# Nanobody side chains at a loop site on a DUF6970 domain-containing protein

A phenylalanine on a loop is the centerpiece of this site on a DUF6970 domain-containing protein from Flavobacteriia, and the binder, a nanobody, gathers around it. Nothing here is measured: the structures are predictions, and every binding outcome is inferred from them.

Target sequence: MKTFSISCLCMAFLSGCAPRLSSGPKCLPDALTAFQTWCCASGAHLDKYSFQGQPVYLFEPGTCGADMPTYVLDQHCDTLGFLGGFAGFTQIQGIDFASNASFQGSIWKN

Starting nanobody: DVQLVESGGGLVQPGGSLRLSCAASGRTSSILTMGWFRQAPGKEREFIGAIYGGTGITYYALSEKGRFTISRDNSKNTLYLQMNSLRPEDTAVYYCAAEAPDANNENSKKKYWGQGTLVTVSS

This is the structural model for those sequences.
Amino acid sequence: MKTFSISCLCMAFLSGCAPRLSSGPKCLPDALTAFQTWCCASGAHLDKYSFQGQPVYLFEPGTCGADMPTYVLDQHCDTLGFLGGFAGFTQIQGIDFASNASFQGSIWKN
Amino acid sequence: DVQLVESGGGLVQPGGSLRLSCAASGRTSSILTMGWFRQAPGKEREFIGAIYGGTGITYYALSEKGRFTISRDNSKNTLYLQMNSLRPEDTAVYYCAAEAPDANNENSKKKYWGQGTLVTVSS
């Protein structure tokens, strides 16, 4: 990619500007640090989605054998709900997540 | 294989507390996750919360708002549910569940259920 054009590529509809930890809510670095103290050693990741017109942050704990849910946080790092896990959740605040959310990009993965 | 037996249910007045127990037996060393569900008459089964065996991390359904606490005594293979500030809408059969690798296929997981214990919250 051109050095001056990462932002231009985003403007050119490539969606190449992935969200970064430093460009998200100020609470997000601390939330990620806390998550890293207990997430799996591999397969864990943090992604940004748009849901109900708001950014939401999905903390996927990874593949270490337990049926752990994805944690869904709002832009204030308050927990809105869970997806999957032991209970098999599919809704956030009573609304199906998969059909009402759009992926915005990966922030972190191990 | 894995057997789960709940106990501690009964009649309690609103505002009261109750502690449920779930004794696990059989292949207990294979248990990965344990949790509590409940089912009120005429309603779908509702998740309460779970605890992960390897990490001890707990998580709860948001509707509980801190009234319920899950804990586990690994030395006794027993899961607990402490319920405080009980309300009539907490009346339900409470089920313990555990997830472990399938004894016949270690690449798949199986969820095991107890028979349930009835909690009635009524004046």
């Amino acid at each position: 990619m051109k050095t001056f054009s990462i932002s231009c590529l985003c403007m050119a509809f490539l969606s190449g500007c992935a969200p970064r930890l430093s460009s998200g809510p100020k609470c997000l670095p601390d939330a990620l640090t806390a998550f890293q103290t207990w997430c799996c050693a591999s397969g864990a990741h943090l992604d940004k989605y748009s849901f109900q017109g708001q950014p939401v942050y999905l903390f996927e704990p990874g593949t270490c054998g337990a049926d752990m849910p994805t944690y869904v946080l709002d832009q204030h790092c308050d927990t809105l709900g869970f997806l999957g896990g032991f209970a098999g959740f599919t809704q956030i605040q009573g609304i199906d997540f998969a059909s009402n959310a759009s992926f915005q990009g990966s922030i972190w993965k191990n | 294989d894995v057997q789960l037996v709940e106990s501690g249910g009964g009649l309690v007045q609103p505002g009261g507390s109750l502690r449920l127990s779930c004794a696990a037996s059989g292949r207990t060393s294979s248990i990965l996750t344990m949790g509590w569900f409940r089912q009120a008459p005429g309603k779908e089964r509702e998740f309460i919360g779970a605890i992960y065996g390897g990490t001890g991390i707990t998580y709860y359904a948001l509707s509980e708002k801190g009234r319920f606490t899950i804990s586990r005594d690994n030395s006794k293979n027993t899961l607990y549910l402490q319920m405080n500030s009980l309300r009539p809408e907490d009346t339900a059969v409470y089920y313990c569940a555990a997830e472990a690798p399938d004894a016949n296929n270690e690449n798949s997981k199986k969820k095991y259920w107890g028979q349930g214990t009835l909690v009635t919250v009524s004046s």

Numbering runs sequentially along each chain and follows no antibody scheme. The target's phenylalanine is Phe86, surrounded by binder residues Thr33, Phe37, Ala50, Ala97, Glu99 and Lys111. Nearby, the target offers a loop carrying Ala66 and Asp67, strand residues Pro69, Tyr71 and Phe82, and Trp38 on a helix. Each mutant is made from the current lead and compared with it, beginning with the starting nanobody.

## G35Y

Binder Gly35 in CDR1, which only grazes target Phe86, becomes tyrosine. The mutant ranks far lower. The model cannot place it reliably, so there are no new contacts to read, but a ring here probably takes space that Phe86 needs.

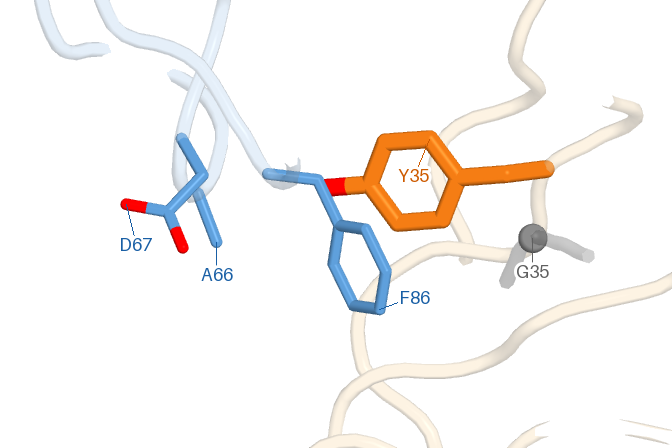
G35Y is shown with the old residue in gray, the new side chain in orange and target Ala66, Asp67 and Phe86 in blue. In every panel, a dashed line is a polar contact in that particular model; only those that persist from model to model count as bonds in the text.

## L32Y

Tyrosine replaces Leu32, a CDR1 residue that brushes target Gly65. The ranking is essentially unchanged, and leucine stays. Tyr32 rests against target Ala66, while binder Glu99 loses its packing with target Asp67, apparently for no net gain.

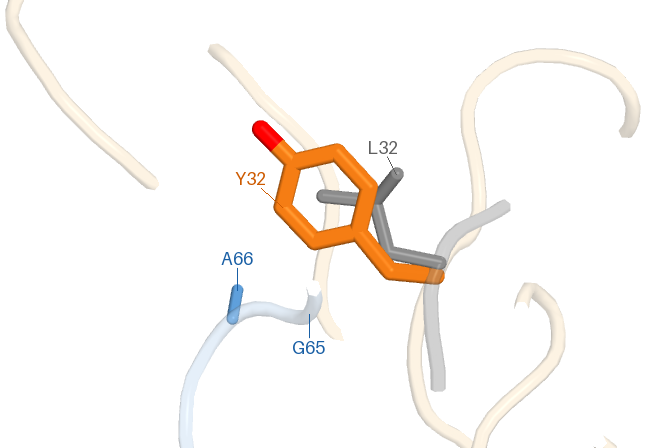
L32Y is shown beside target Gly65 and Ala66.

## A97F

Ala97 in CDR3 sets its methyl group against target Phe86, and this change enlarges it to phenylalanine. It is computed to be strongly unfavorable. No dependable pose emerges, perhaps because the two rings compete for one space.

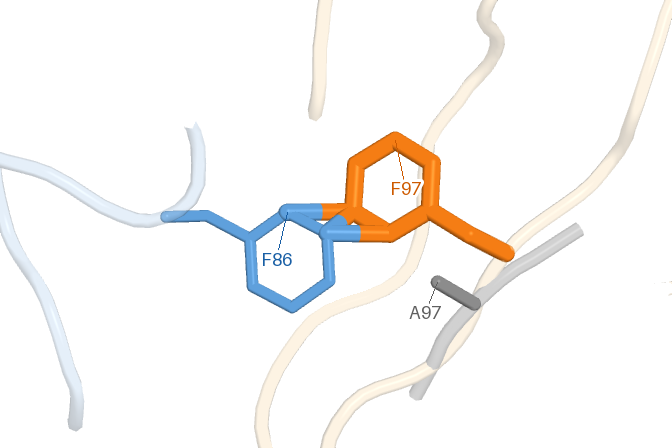
A97F is shown with target Phe86.

## Y59A

Tyr59 in CDR2 lies against target Pro69 and Phe82 and hydrogen-bonds to the Phe86 backbone. With alanine in its place, the nanobody is less likely to bind, by the model. Its placement is uncertain, and since ring and hydroxyl go together, this mutant cannot say which is missed.

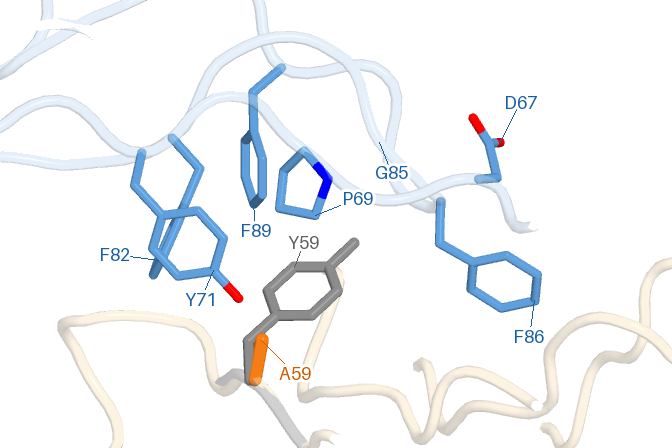
Y59A is laid onto the earlier design's pose, near target Pro69, Phe82 and Phe86.

## Y59F

Phenylalanine removes only the hydroxyl of binder Tyr59, its link to the target's Phe86 backbone. This mutant ranks about level with the current lead and is not kept. The hydrogen bond goes, but the ring holds target Pro69 and Phe82 and adds Tyr71, with some repacking nearby. In this setting the ring seems sufficient.

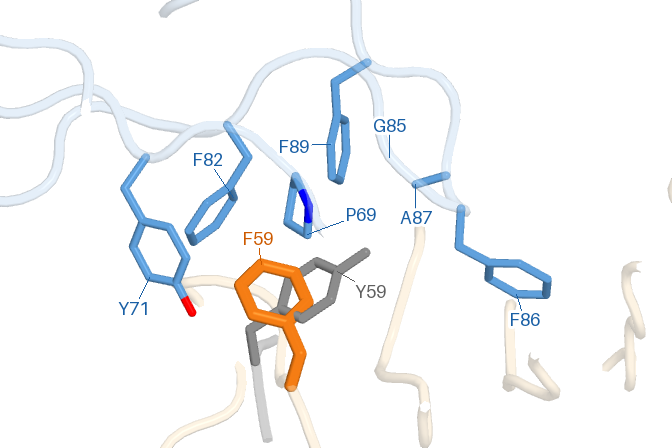
Y59F is shown among target Pro69, Tyr71, Phe82 and Phe86.

## Y59K

Lysine now replaces the binder's Tyr59 ring over target Pro69 and Phe82. The model finds binding far less likely and settles on no clear pose. Beyond losing the ring, the change probably pays for bringing a charge onto a nonpolar patch, which would explain why it fares worse than alanine.

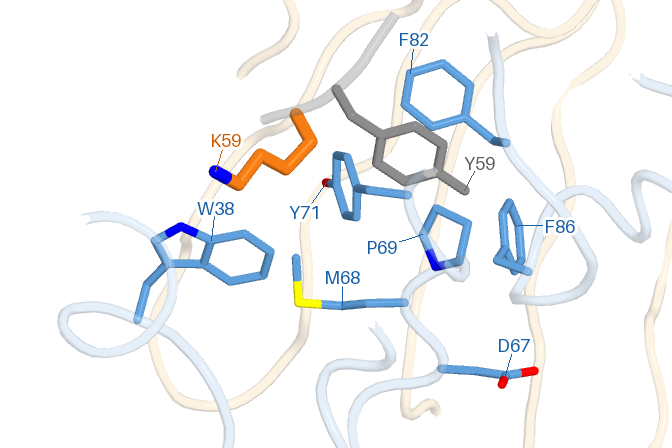
Y59K is shown with target Pro69, Tyr71, Phe82 and Phe86.

## Y52K

Tyr52 in CDR2 runs along target Ala66, Asp67, Met68 and Pro69, and hydrogen-bonds to the Asp67 backbone. Changing it to lysine is computed to be unfavorable. Without a trustworthy pose the cause stays open, though a positive charge somewhere near Asp67 is evidently not enough.

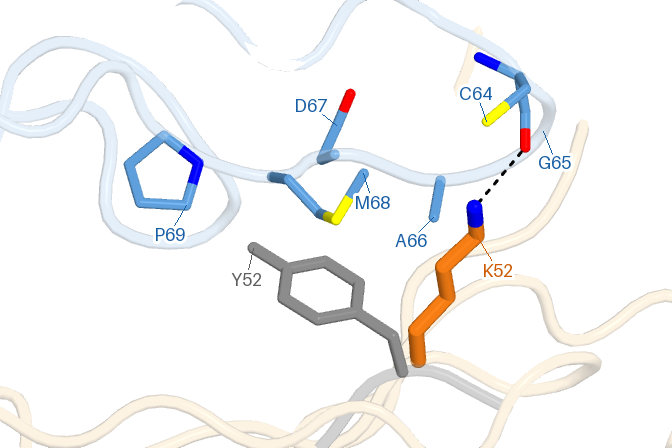
Y52K is shown along target Ala66, Asp67, Met68 and Pro69.

## Y52F

Here binder Tyr52 becomes phenylalanine, losing the hydroxyl that bonds to the target's Asp67 backbone. Predicted binding is about the same, and the current lead stands. The ring covers the same stretch of target, and binder Leu62 picks up target Thr79, so the hydrogen bond looks dispensable.

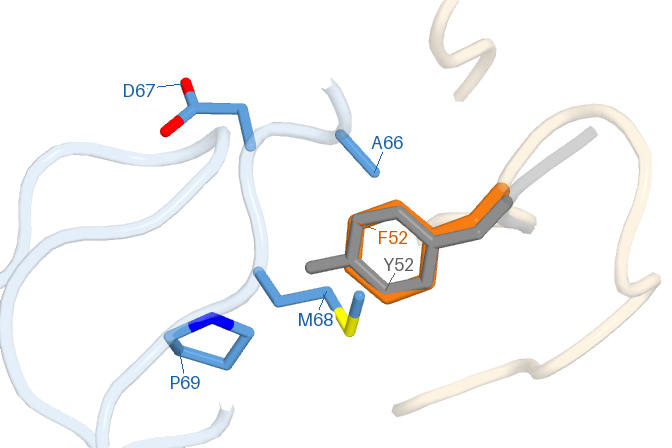
Y52F is shown with target Ala66, Asp67, Met68 and Pro69.

## G35M

Methionine takes the place of binder Gly35, at the edge of target Phe86. The mutant ranks much lower, with no convincing complex. A flexible chain fails as the rigid ring does, suggesting that there is little room here.

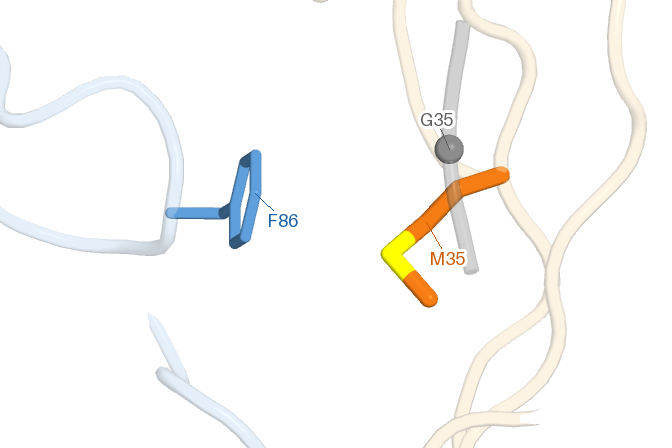
G35M is shown next to target Phe86.

## A97V

Binder Ala97, in contact with target Phe86, grows to valine. The change is computed to be neutral, and alanine is retained. Val97 still meets Phe86, although binder Glu99 no longer packs against target Asp67. The pocket appears to tolerate a little extra bulk without rewarding it.

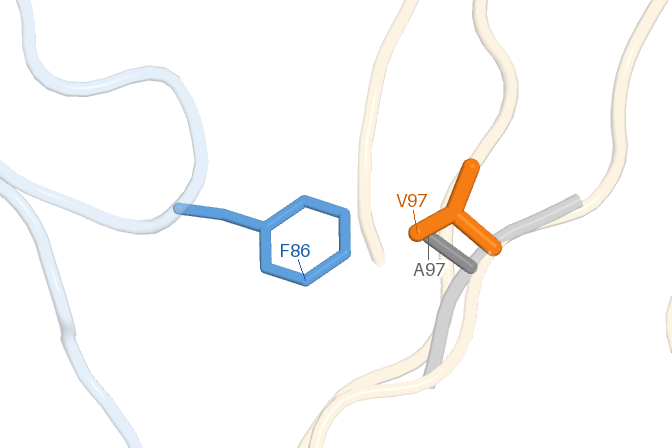
A97V is shown next to target Phe86.

## I57F

Ile57 in CDR2, whose only target partner is Trp38, becomes phenylalanine. The mutant ranks far higher and becomes the current lead. Phe57 keeps Trp38 and reaches target Pro69 and Tyr71, while binder Glu99 stops packing against target Asp67. The broad ring probably helps by bridging nonpolar surfaces on the helix and strand that isoleucine cannot span.

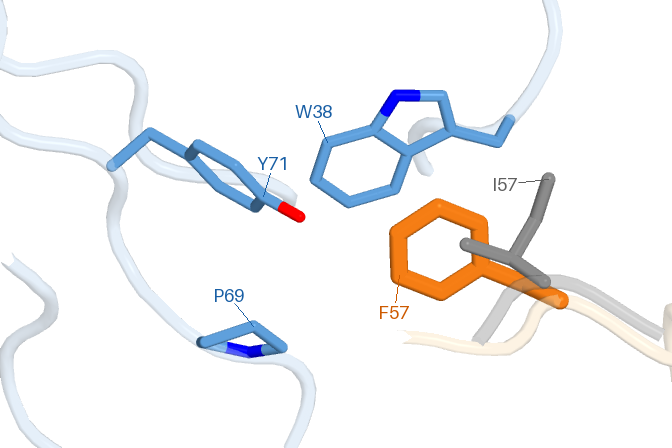
I57F is shown with target Trp38, Pro69 and Tyr71.

## Y52G

With Phe57 in place, glycine replaces binder Tyr52, removing its packing along target Ala66 to Pro69 and its bond to the Asp67 backbone. By the model this mutant is more likely to bind, and the change is carried forward.

Gly52 makes no lasting contact, but CDR1 gains some: Leu32 meets target Ala66, and Thr33 hydrogen-bonds to the Ala66 backbone and to Asp67. A salt bridge from binder Lys109 to Asp67 is lost. Removing the side chain may let the target loop settle against CDR1, room that neither phenylalanine nor lysine would provide. Those were tried before I57F, however, so the comparison is imperfect.

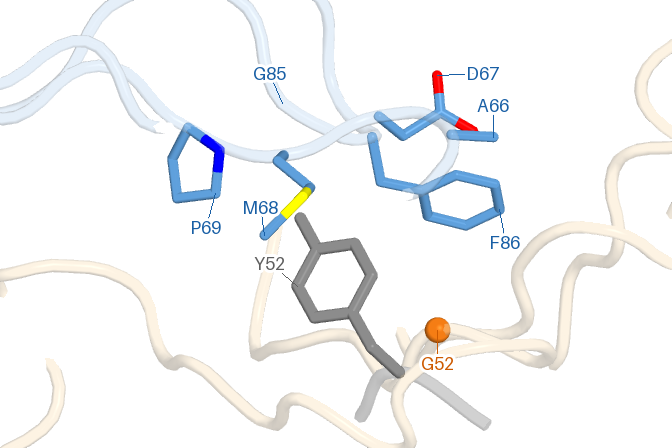
Y52G is shown near target Ala66, Asp67, Met68 and Pro69.

## A97F alongside Phe57 and Gly52

Binder Ala97, still against target Phe86, is changed to phenylalanine in the current lead. The result ranks far lower and again has no reliable pose. The CDR2 changes apparently make no room for a ring in this part of the pocket.

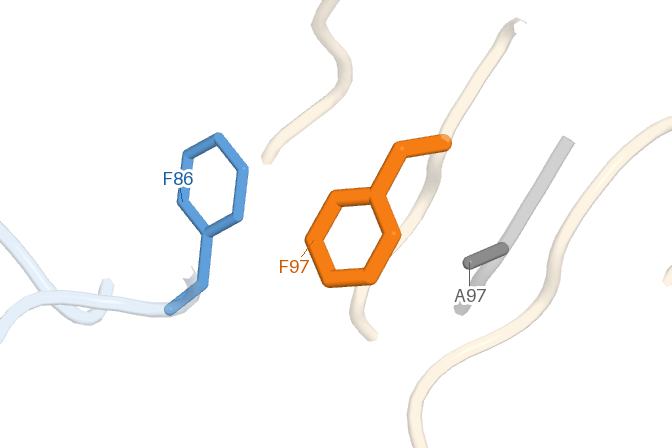
A97F is shown beside target Phe86.

## E99R

Glu99 in CDR3 touches target Phe86 and holds its negative charge close to target Asp67. Arginine here is computed to be favorable and joins the current lead. Arg99 packs against both residues and forms a salt bridge with Asp67, though binder Thr33 gives up its bond to the target's Ala66 backbone. The likely gain is repulsion turned into attraction, with the aliphatic stem still lining the pocket.

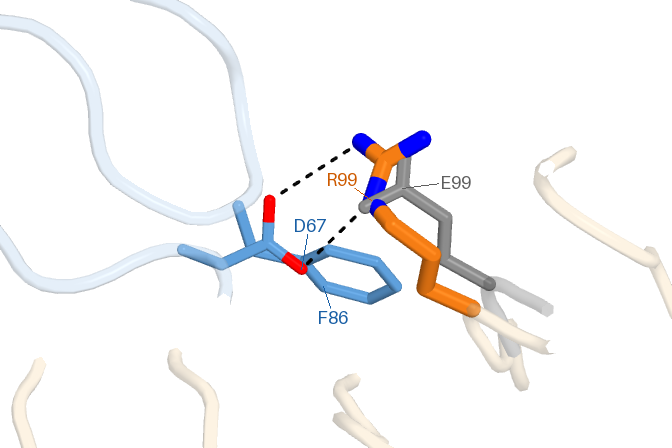
E99R is shown with target Asp67 and Phe86.

## Y59F alongside Phe57, Gly52 and Arg99

Binder Tyr59 now hydrogen-bonds to the backbones of both target Asp67 and Phe86, besides covering Pro69 and Phe82. Changed to phenylalanine, it gives a mutant that ranks lower, so tyrosine stays. Phe59 touches Pro69 and Phe86 but loses both bonds and the Phe82 contact. In the framework, Phe37 lets go of target Ala87 and Phe47 of target Phe82, while CDR2's Phe57 gains target Met68. The hydroxyl, expendable earlier, seems to matter once it ties two target loops together.

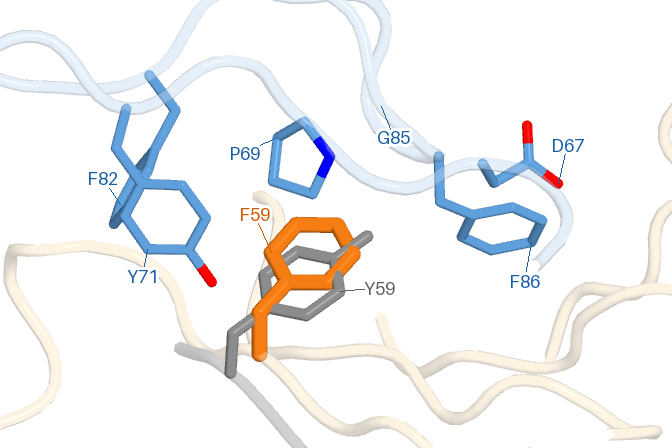
Y59F is shown among target Asp67, Pro69, Phe82 and Phe86.

## T33W

Thr33 in CDR1 hydrogen-bonds to target Asp67 and nestles against both Asp67 and Phe86. Tryptophan here makes binding much less likely, by the model. Trp33 spreads over target Ala66, Asp67, Met68 and Phe86 and bonds to the Gly65 backbone. However, the bonds to Asp67 from binder positions 33 and 59 vanish, as does binder Leu32's contact with Ala66. The wider footprint probably comes at the cost of a well-seated loop.

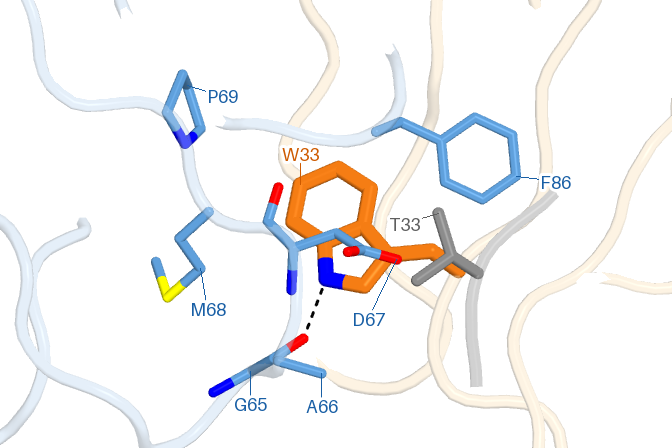
T33W is shown with target Gly65, Ala66, Asp67, Met68 and Phe86.

## T33R

Arginine replaces binder Thr33, between target Asp67 and Phe86. The change is computed to be highly unfavorable. Arg33 touches both, but bonds to the target's Ala66 backbone instead of Asp67 and forms no salt bridge. Binder Phe47 and Tyr59 lose target Phe82, which Leu62 picks up. With Arg99 already paired to Asp67, another arginine may mostly add bulk.

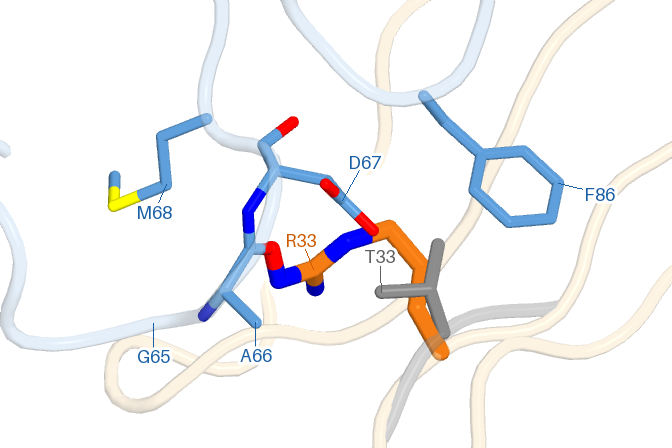
T33R is shown near target Ala66, Asp67 and Phe86.

## T33Y

Binder Thr33, the hydrogen-bond partner of target Asp67, becomes tyrosine. This mutant ranks far below the current lead. Tyr33 lies against target Ala66, Asp67 and Phe86 without that bond. All three large replacements lose it, so the effects of size and hydrogen bonding cannot be separated.

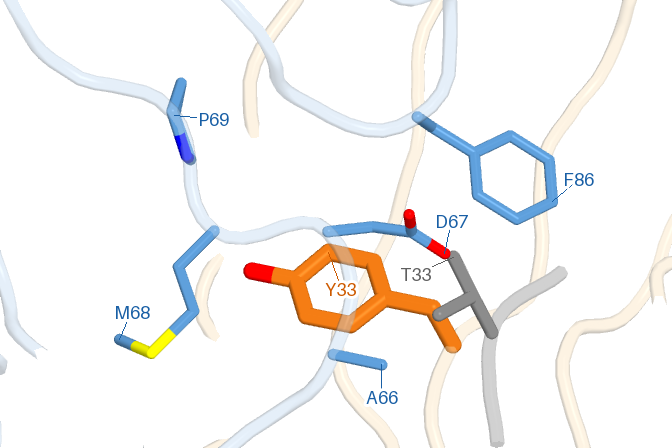
T33Y is shown beside target Ala66, Asp67 and Phe86.

## I57F, Y52G and E99R together

The best design carries I57F, Y52G and E99R. It ranks far higher than the start, and its interface is predicted with confidence.

Final nanobody: DVQLVESGGGLVQPGGSLRLSCAASGRTSSILTMGWFRQAPGKEREFIGAIGGGTGFTYYALSEKGRFTISRDNSKNTLYLQMNSLRPEDTAVYYCAARAPDANNENSKKKYWGQGTLVTVSS

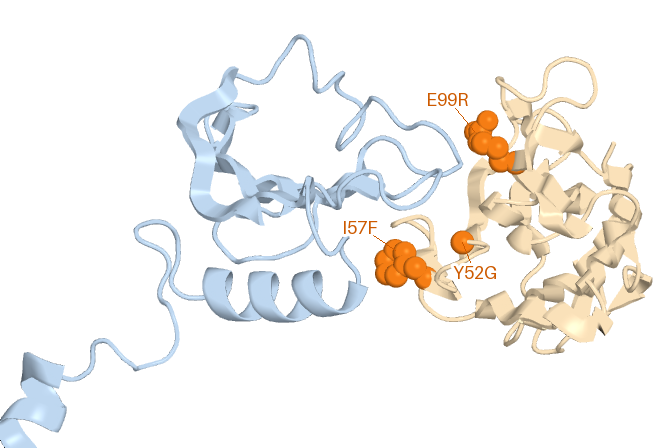
The whole final complex is shown with the target in pale blue, the binder in pale orange and the side chains that differ from the start as orange spheres.

## What this target wants from a binder

The predictions favor a pocket that leaves room for target Phe86: glycine at binder position 35 and alanine or valine at 97, with large side chains avoided at both. Binder Phe37, Phe47, Ala50 and Lys111 also line the pocket, and Leu62 meets target Thr79 and Leu80, though none of these is varied here.

Across the target's nonpolar surface, the model prefers aromatic rings: phenylalanine at binder position 57 against Trp38 and Pro69, and tyrosine at 59 against Pro69 and Phe82. Alanine and lysine are disfavored at 59, and the hydroxyl there counts in the final setting.

Around target Asp67, the favored binder residues are a compact, hydrogen-bonding threonine at 33, arginine in place of an acid at 99, and glycine at 52. Lysine at 52 and bulky residues at 33 are predicted to hurt, even when the latter touch more of the target.